Biochemist: The target is the Paenibacillus sporulation protein YabP: MMDPGKTVKRQEIKMLNRKLLEITGVRNVESFDSEEFLLETDLGFLMIKGSNLHIKNLSLEQGLVAIEGMVNELAYVDANSQGKSKGFFGKLFK

The starting design is an antibody Fv: VH: QITLKESGPTLVKPTQTLTLTCTFSGFPLTLRGEMISWIRQPPGKALEWLALIAGNDVKENNPSLKSRLTVTKDTSKNQVVLTMTNMDPVDTATYYCARVRFLIGFLYWGQGTLVTVSS VL: DIQMTQSPSSLSTSVGDRVTITCRASQGIGSFLAWYQQKPGKAPKLLIYEASSLQSGVASRFSGSGSGTDFTFTISSLQPEDVATYFCQQSYGDPLTFGQGTKLEIK

Modelled complex:
């Protein structure tokens, strides 16, 4: 349900040629390697899968990450596993 | 390419201390979502989680073994070290290190090393 | 500790058959459950995470369902290469715990 005139959080995901991925609204980079990134964002955890992935630019002050490589998949991974409890691994983040 | 490999003694006498090293490559261990865990499997039995260490040095040991376990890391060497005191024949098992992917589980495993505890 | 109880402990069936393995947690664990395949002398292989999500590169004949305390793992059509031990693992409580396993064989 949306009220007229109410500002919502804005996250943009821009992908150029499936090789450069720019994401805004990033709070933290939780883990990464050449095949997978896990980002904490304003809209939840975002998982990026691919090959030869690396960080091109990172500014957590601006909430920006740029990832270069072959991008195969983007998925939010928070819906069911994060609903009521963090589970064992989430409790370690305190 | 992501790899992990366990190394250390394969034969230990009762009461001795076991030290195992997990040497890994293809990923960093510096962020809080980056975790390596030690897991063992006695022959023919269920897996048992032992301990983990995260990139921000958060550590957790299985409560049933807590006083016997120490886990440390040396990020400059890409190593995680497990120390387990007062070994007993019931601790005979294959010992694994595994990379934990937050929200997923134990996705990448070393080949394992069999440690036999006997006189 | 959260106990994970699997059923059956072993199963022998034919190629092409549907295989069902269950896992019950001693308390509610939400969807914090994974399924692994382990062949003799090898490290476990992750098949299913978050109870029902298929790991990348895993064949689509494998599936999982359930939440809370009761979970089901299914192979829709058994293949010869599926001979292995299968087990569940919860990641809700401390310590992490594994089921005792189900040995699957082809008759």
């Amino acid at each position: 349900m949306m009220d007229p005139g109410k500002t919502v959080k804005r996250q943009e995901i821009k992908m150029l040629n499936r090789k450069l991925l720019e994401i805004t609204g990033v709070r933290n980079v939780e883990s990464f390697d050449s095949e997978e990134f896990l980002l904490e964002t304003d809209l939840g955890f975002l998982m990026i899968k691919g090959s030869n992935l690396h960080i091109k630019n990172l500014s957590l002050e601006q909430g920006l990450v740029a990832i270069e490589g072959m991008v195969n998949e983007l998925a939010y991974v928070d819906a069911n596993s994060q609903g009521k409890s963090k589970g064992f691994f989430g409790k370690l983040f305190k | 390419q992501i790899t992990l490999k366990e190394s250390g003694p394969t034969l230990v006498k009762p009461t001795q201390t076991l030290t195992l090293t997990c040497t890994f490559s293809g990923f960093p261990l510096t962020l809080r979502g980056e975790m390596i865990s030690w897991i063992r499997q006695p022959p023919g039995k269920a897996l048992e989680w032992l301990a983990l260490i995260a990139g921000n040095d958060v550590k957790e040991n299985n409560p049933s073994l807590k006083s016997r376990l120490t886990v440390t890391k040396d990020t400059s060497k890409n190593q995680v070290v497990l120390t387990m005191t007062n070994m007993d024949p019931v601790d005979t098992a294959t010992y694994y290190c595994a990379r934990v992917r937050f929200l997923i589980g134990f996705l990448y495993w070393g080949q394992g090393t069999l440690v036999t505890v006997s006189s | 500790d959260i106990q994970m109880t699997q059923s059956p402990s072993s199963l022998s069936t034919s190629v092409g058959d549907r295989v069902t393995i269950t896992c019950r947690a001693s308390q509610g664990i939400g969807s914090f459950l994974a399924w692994y395949q382990q062949k003799p002398g090898k490290a476990p292989k992750l098949l299913i995470y978050e109870a029902s999500s298929l790991q990348s590169g895993v064949a689509s004949r494998f599936s999982g369902s359930g939440s809370g305390t009761d979970f089901t793992f299914t192979i829709s059509s058994l293949q010869p290469e599926d001979v292995a031990t299968y087990f569940c693992q919860q990641s809700y409580g401390d310590p992490l715990t594994f089921g005792q396993g189900t040995k699957l064989e082809i008759k």

How does it sit?

Structural biologist: Every structure and shift in binding here is a prediction, not a measurement. H: and L: mark the heavy and light chains, target residues have no prefix, and numbering is sequential along each chain.

CDR-H1 lies against the target strand around Glu30, while CDR-H3 reaches both acidic and hydrophobic residues. A target helix bearing Phe88, Phe89, Leu92 and Phe93 rests against the heavy loops and CDR-L3.

Biochemist: What's the binding verdict on H:Glu34 to Trp, H:Phe102 to Trp and L:Gly93 to Val?

Structural biologist: Unfavorable: much weaker predicted binding. Originally, H:Glu34 hydrogen-bonds to the Phe32 backbone, H:Phe102 nestles among Leu38, Phe45 and the helix, and L:Gly93 grazes Phe88. The mutant cannot be placed reliably, so crowding is plausible but no single change can be blamed.

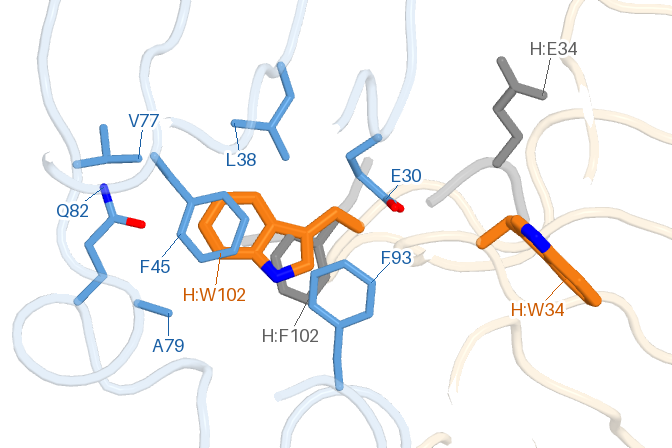
H:Phe102 to Trp and H:Glu34 to Trp, with old side chains gray, new ones orange, and target residues including Glu30, Leu38 and Phe45 blue. The close-ups each come from a single predicted structure, whose polar contacts are dashed; the text counts only contacts that most of the models share.

Biochemist: Should I expect H:Ala54 to Met to leave binding intact, or alter it?

Structural biologist: Expect it intact. In CDR-H2, alanine makes no lasting contact, whereas methionine reaches Leu92 and Phe93. That brings no clear benefit here, so the starting design stays.

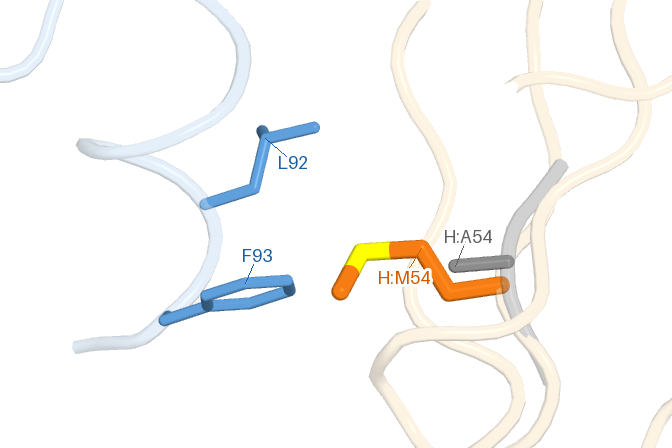
H:Ala54 to Met, with Leu92 and Phe93.

Biochemist: Rate H:Arg32 to Ile, H:Glu60 to Tyr and L:Gly93 to Phe as positive, negative or null for affinity.

Structural biologist: Negative, the prediction says. Isoleucine touches Leu92 and Phe93 but gives up arginine's salt bridges to Glu30 and Glu40. The tyrosine adds contact with Lys91, and the phenylalanine only brushes Phe88. Lost charge pairing is a likely cost, though this mutant doesn't isolate it.

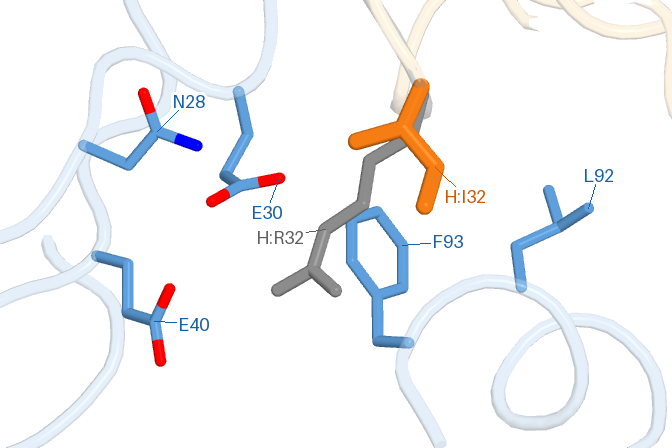
H:Arg32 to Ile, with Glu30, Glu40, Leu92 and Phe93.

Biochemist: Is the mutant with H:Arg32 to Phe, H:Gly33 to Asn and L:Leu96 to Thr a stronger binder than the best design so far?

Structural biologist: No, it is predicted to be weaker. Phenylalanine trades both salt bridges for contact with Lys94, and threonine keeps Phe88 but loses Phe89. Asparagine adds a hydrogen bond to Glu30, apparently without making up the difference.

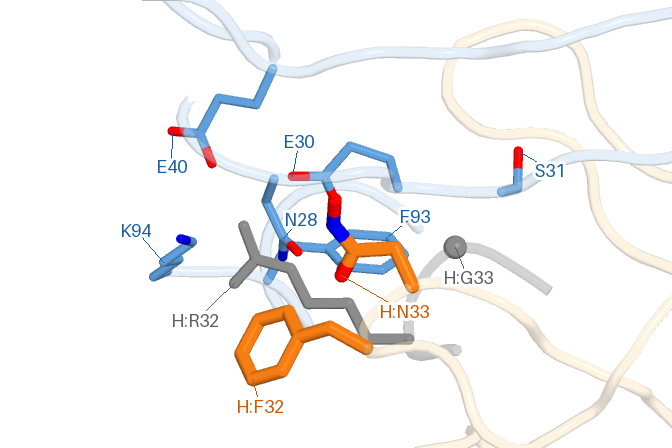
H:Arg32 to Phe and H:Gly33 to Asn, with Glu30, Glu40 and Lys94.

Biochemist: In the model, does L:Leu96 to Pro tighten or loosen the complex?

Structural biologist: Neither; modelled binding is about the same. This CDR-L3 leucine touches Phe88 and Phe89, and proline retains only Phe88, suggesting that the Phe89 contact is dispensable here. Leucine stays.

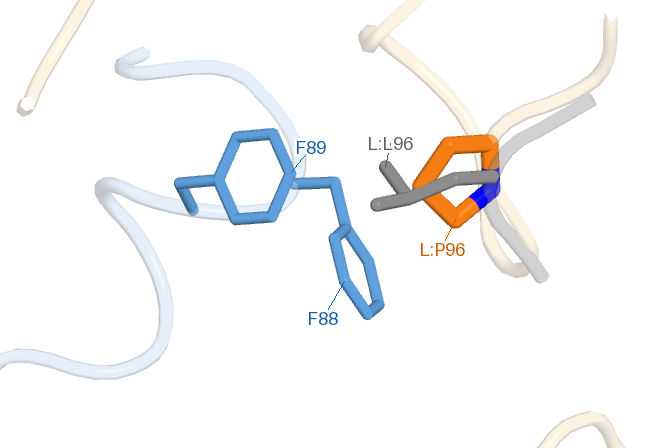
L:Leu96 to Pro, with Phe88 and Phe89.

Biochemist: What's the verdict on H:Arg32 to Met, H:Gly33 to Ile and L:Asp94 to Val?

Structural biologist: Unfavorable: far weaker computed binding. The original residues supply salt bridges to Glu30 and Glu40, a backbone hydrogen bond to Glu30, and contact with Phe88, respectively. No dependable structure emerges for the mutant, so I can only suspect lost charge and added bulk beside the strand.

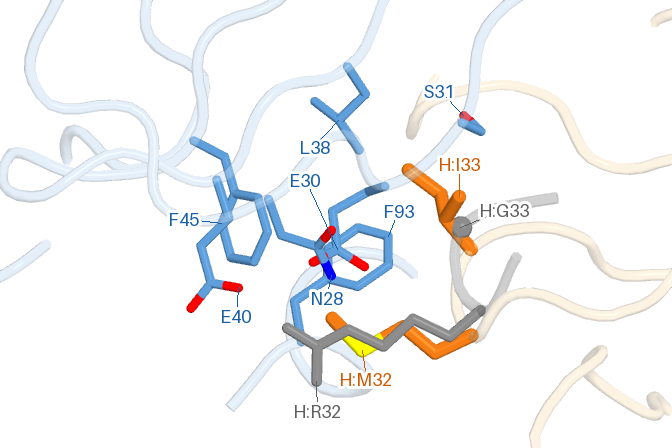
H:Arg32 to Met and H:Gly33 to Ile, with Glu30, Ser31 and Glu40.

Biochemist: Should I expect H:Phe102 to Tyr, H:Ile104 to Glu and L:Phe32 to Tyr to leave binding intact, or alter it?

Structural biologist: Expect it to improve, and all three are carried forward. In CDR-H3, H:Tyr102 preserves the ring's hydrophobic contacts, while H:Glu104 exchanges contact with Met47 for a salt bridge to Lys49, despite the like charge of nearby Glu36. In CDR-L1, L:Tyr32 adds hydrogen bonds to the Ser85 and Gly87 backbones.

Elsewhere, H:Arg101 gains a salt bridge to Glu35, and L:Tyr49 a hydrogen bond to Lys49. Better polar pairing may explain the gain, but the credit can't be divided.

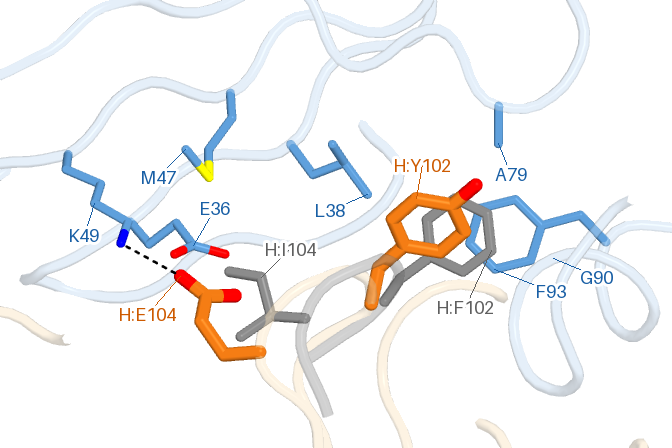
H:Phe102 to Tyr and H:Ile104 to Glu, with Glu36, Leu38, Met47 and Lys49.

Biochemist: How do you rate H:Glu34 to Arg, H:Leu52 to Ile and L:Tyr32 to Arg for affinity?

Structural biologist: Negative, by prediction. H:Arg34 bonds to the Phe32 backbone instead of resting on Ser31, and H:Ile52 swaps Phe89 and Leu92 for Phe88. L:Arg32 hydrogen-bonds to Gly83 and Ser85 but loses the tyrosine's packing against Lys86 and Gly87. Any of these could contribute.

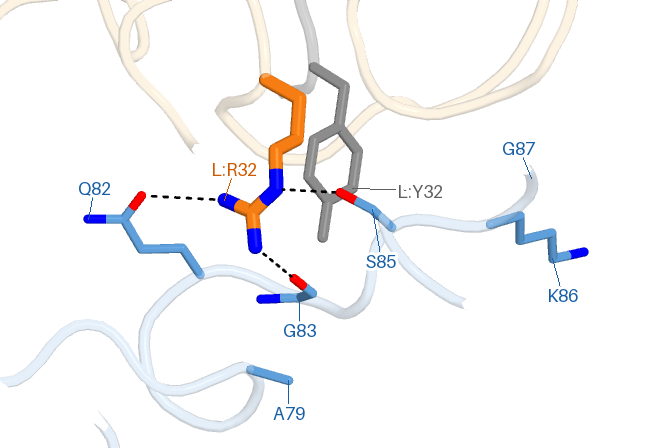
L:Tyr32 to Arg, with Gly83, Ser85, Lys86 and Gly87.

Biochemist: Does H:Met35 to Val make a stronger binder than the best design so far?

Structural biologist: No, a weaker one in the model. This CDR-H1 methionine reaches Phe89, whereas the shorter, branched valine meets Leu92. H:Glu60 also leaves Phe88 and Leu92 to pair with Lys91. A long, flexible side chain seems to suit the helix better.

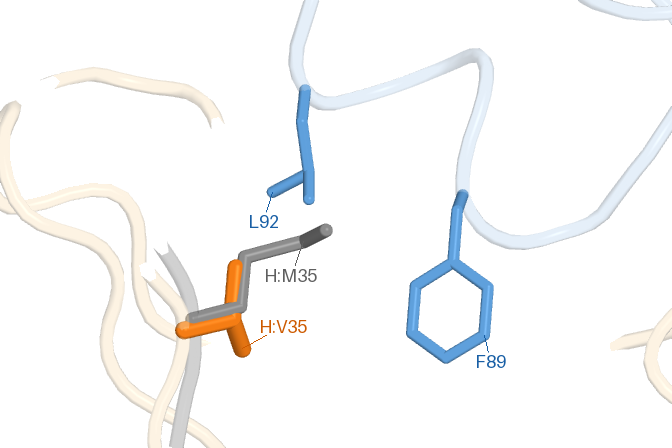
H:Met35 to Val, with Phe89 and Leu92.

Biochemist: Does L:Asp94 to Asn tighten or loosen the modelled complex?

Structural biologist: Neither; computed binding hardly moves. Both similarly shaped side chains lie against Phe88, so the charge appears unnecessary. Aspartate is retained.

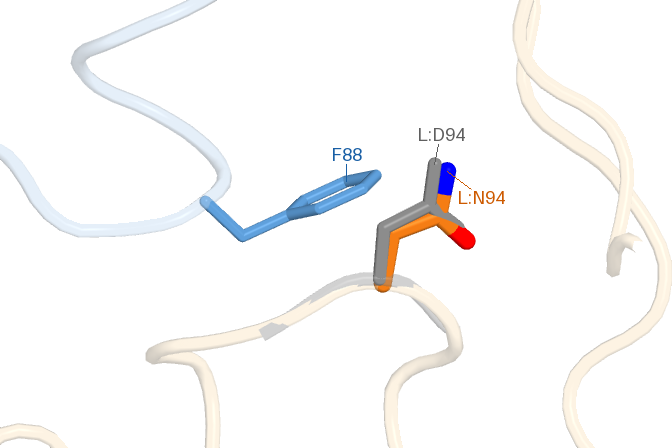
L:Asp94 to Asn, with Phe88.

Biochemist: What's the binding verdict on H:Gly33 to His?

Structural biologist: Unfavorable: predicted binding is far weaker. Histidine keeps the backbone hydrogen bond to Glu30, adds another bond to it and touches Phe93. However, H:Arg32 loses its Glu40 salt bridge and H:Tyr102 loses Phe45. A side chain here probably displaces its neighbours, which also fits the mutants containing asparagine and isoleucine.

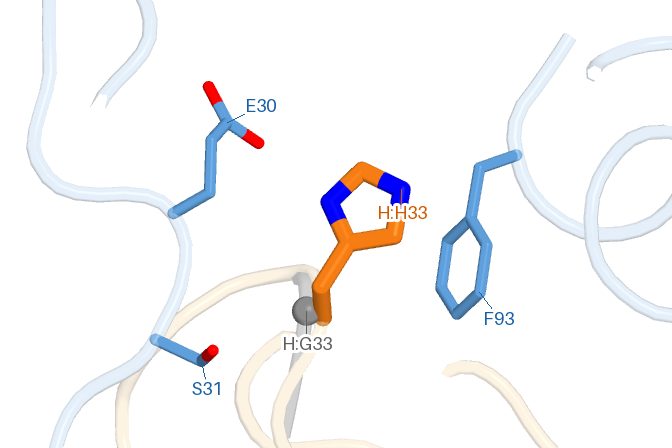
H:Gly33 to His, with Glu30, Ser31 and Phe93.

Biochemist: Should I expect H:Arg32 to Ile alone to leave binding intact, or alter it?

Structural biologist: Expect it to worsen. Isoleucine still touches Glu30, but both salt bridges and the Phe93 contact disappear, and H:Tyr102 parts from Phe45. This isolated change supports the idea that the acidic patch prefers a positive partner.

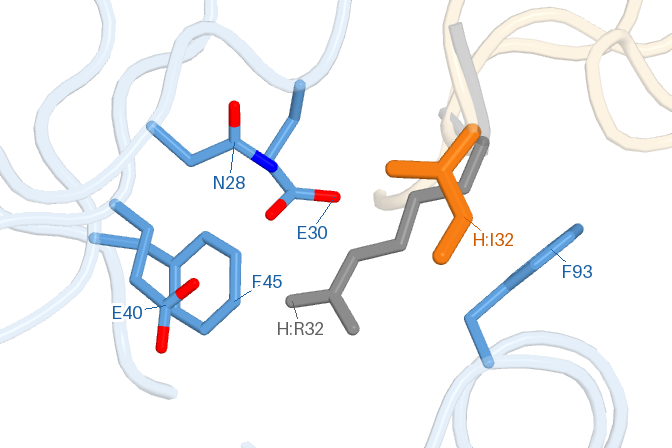
H:Arg32 to Ile, with Glu30, Glu40, Phe45 and Phe93.

Biochemist: Rate L:Tyr49 to Gln as positive, negative or null for affinity.

Structural biologist: Negative, as computed. This framework tyrosine hydrogen-bonds to Lys49, while glutamine finds no stable partner, perhaps because its reach is shorter. The salt bridge from H:Arg101 to Glu35 goes too.

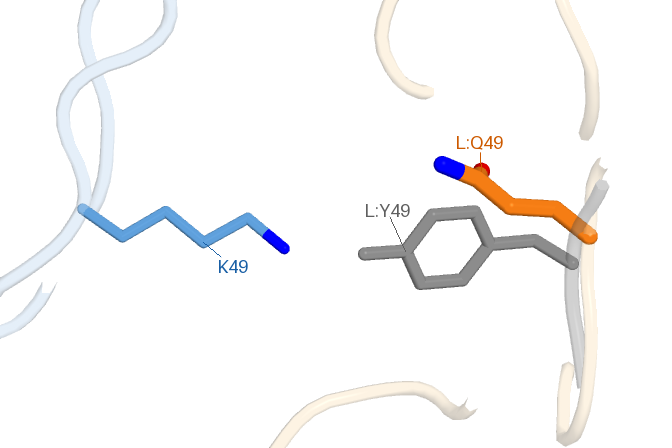
L:Tyr49 to Gln, with target Lys49.

Biochemist: Is the H:Leu52 to Phe mutant a stronger binder than the best design so far?

Structural biologist: No, it is predicted to be roughly equivalent. The ring keeps Leu92 and exchanges Phe89 for Phe88 and Lys91, while H:Glu60 loses Phe88 and Leu92. Packing on the helix seems merely redistributed, and leucine stays.

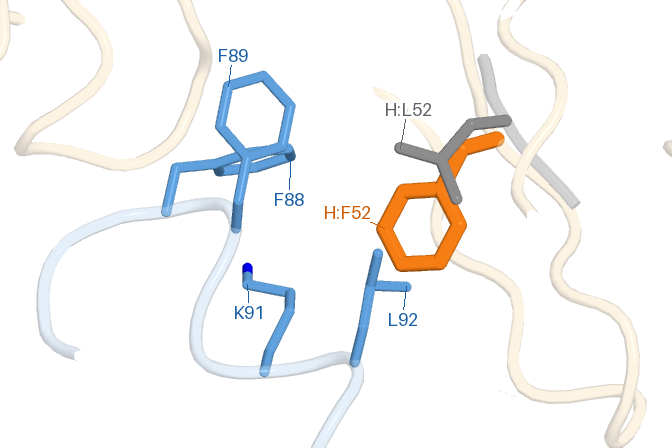
H:Leu52 to Phe, with Phe88, Phe89, Lys91 and Leu92.

Biochemist: Do H:Arg101 to His, H:Leu103 to Val and L:Gly93 to Trp tighten or loosen the complex?

Structural biologist: They loosen the modelled complex. Arginine forms salt bridges with Asp33, Glu35 and Glu36, whereas histidine touches and hydrogen-bonds to Glu36 alone. Valine retains Met47 and Val77. Tryptophan only skims Phe88, and neighbouring L:Tyr92 loses its backbone bond to that residue. The missing charge is a plausible cause, though not isolated.

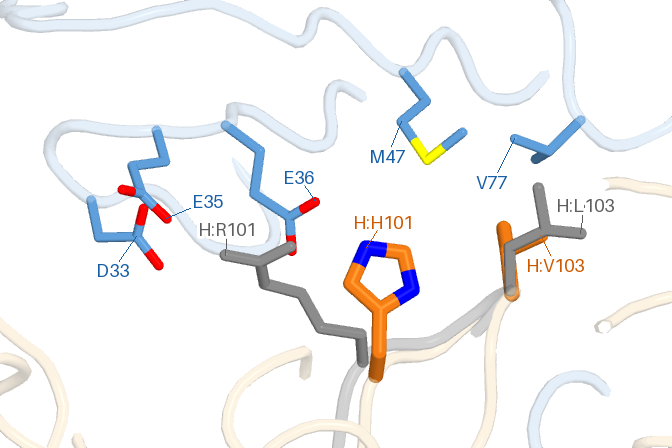
H:Arg101 to His and H:Leu103 to Val, with Asp33, Glu35, Glu36, Met47 and Val77.

Biochemist: What's the verdict on H:Ala54 to Met in the best design so far?

Structural biologist: Favorable: stronger predicted binding, so it is kept. Methionine reaches Leu92 where alanine has no steady contact, although a few contacts elsewhere lapse. Hydrophobic packing may help, but the contacts don't explain why the same change is neutral in the starting design.

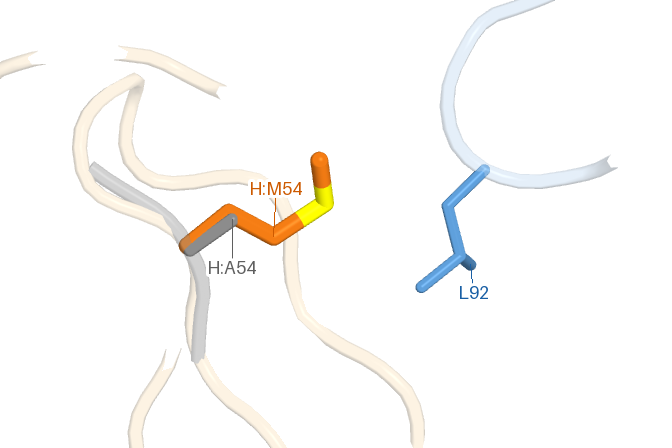
H:Ala54 to Met, with Leu92.

Biochemist: Which design comes out best overall?

Structural biologist: The one combining H:Ala54 to Met, H:Phe102 to Tyr, H:Ile104 to Glu and L:Phe32 to Tyr: VH: QITLKESGPTLVKPTQTLTLTCTFSGFPLTLRGEMISWIRQPPGKALEWLALIMGNDVKENNPSLKSRLTVTKDTSKNQVVLTMTNMDPVDTATYYCARVRYLEGFLYWGQGTLVTVSS VL: DIQMTQSPSSLSTSVGDRVTITCRASQGIGSYLAWYQQKPGKAPKLLIYEASSLQSGVASRFSGSGSGTDFTFTISSLQPEDVATYFCQQSYGDPLTFGQGTKLEIK

It is predicted to bind far better than the start, with moderate confidence in the interface.

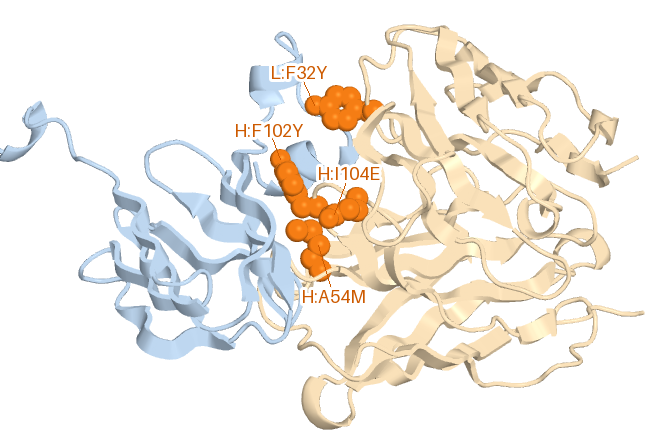
The whole final complex, with the target pale blue, the binder pale orange and side chains that differ from the start as orange spheres.

Biochemist: So what does this target want from a binder?

Structural biologist: The predictions favor matched charges along the strands: H:Arg32 for Glu30 and Glu40, and probably H:Arg101 for Asp33, Glu35 and Glu36. Lys49 is served by L:Tyr49 and the acidic H:Glu104.

On the helix, they favor long hydrophobic side chains, with H:Met35 against Phe89 and, in the improved background, H:Met54 against Leu92. The aromatic H:Tyr102 spans helix and strands, and L:Tyr32 bonds to the loop before the helix, though these two and H:Glu104 are supported only as a set.

H:Leu52, L:Asp94 and L:Leu96 allow some variation. The predictions argue against removing the charge of H:Arg32, shortening H:Met35 or L:Tyr49, and especially adding bulk at H:Gly33, where new contacts appear to cost more valuable ones nearby.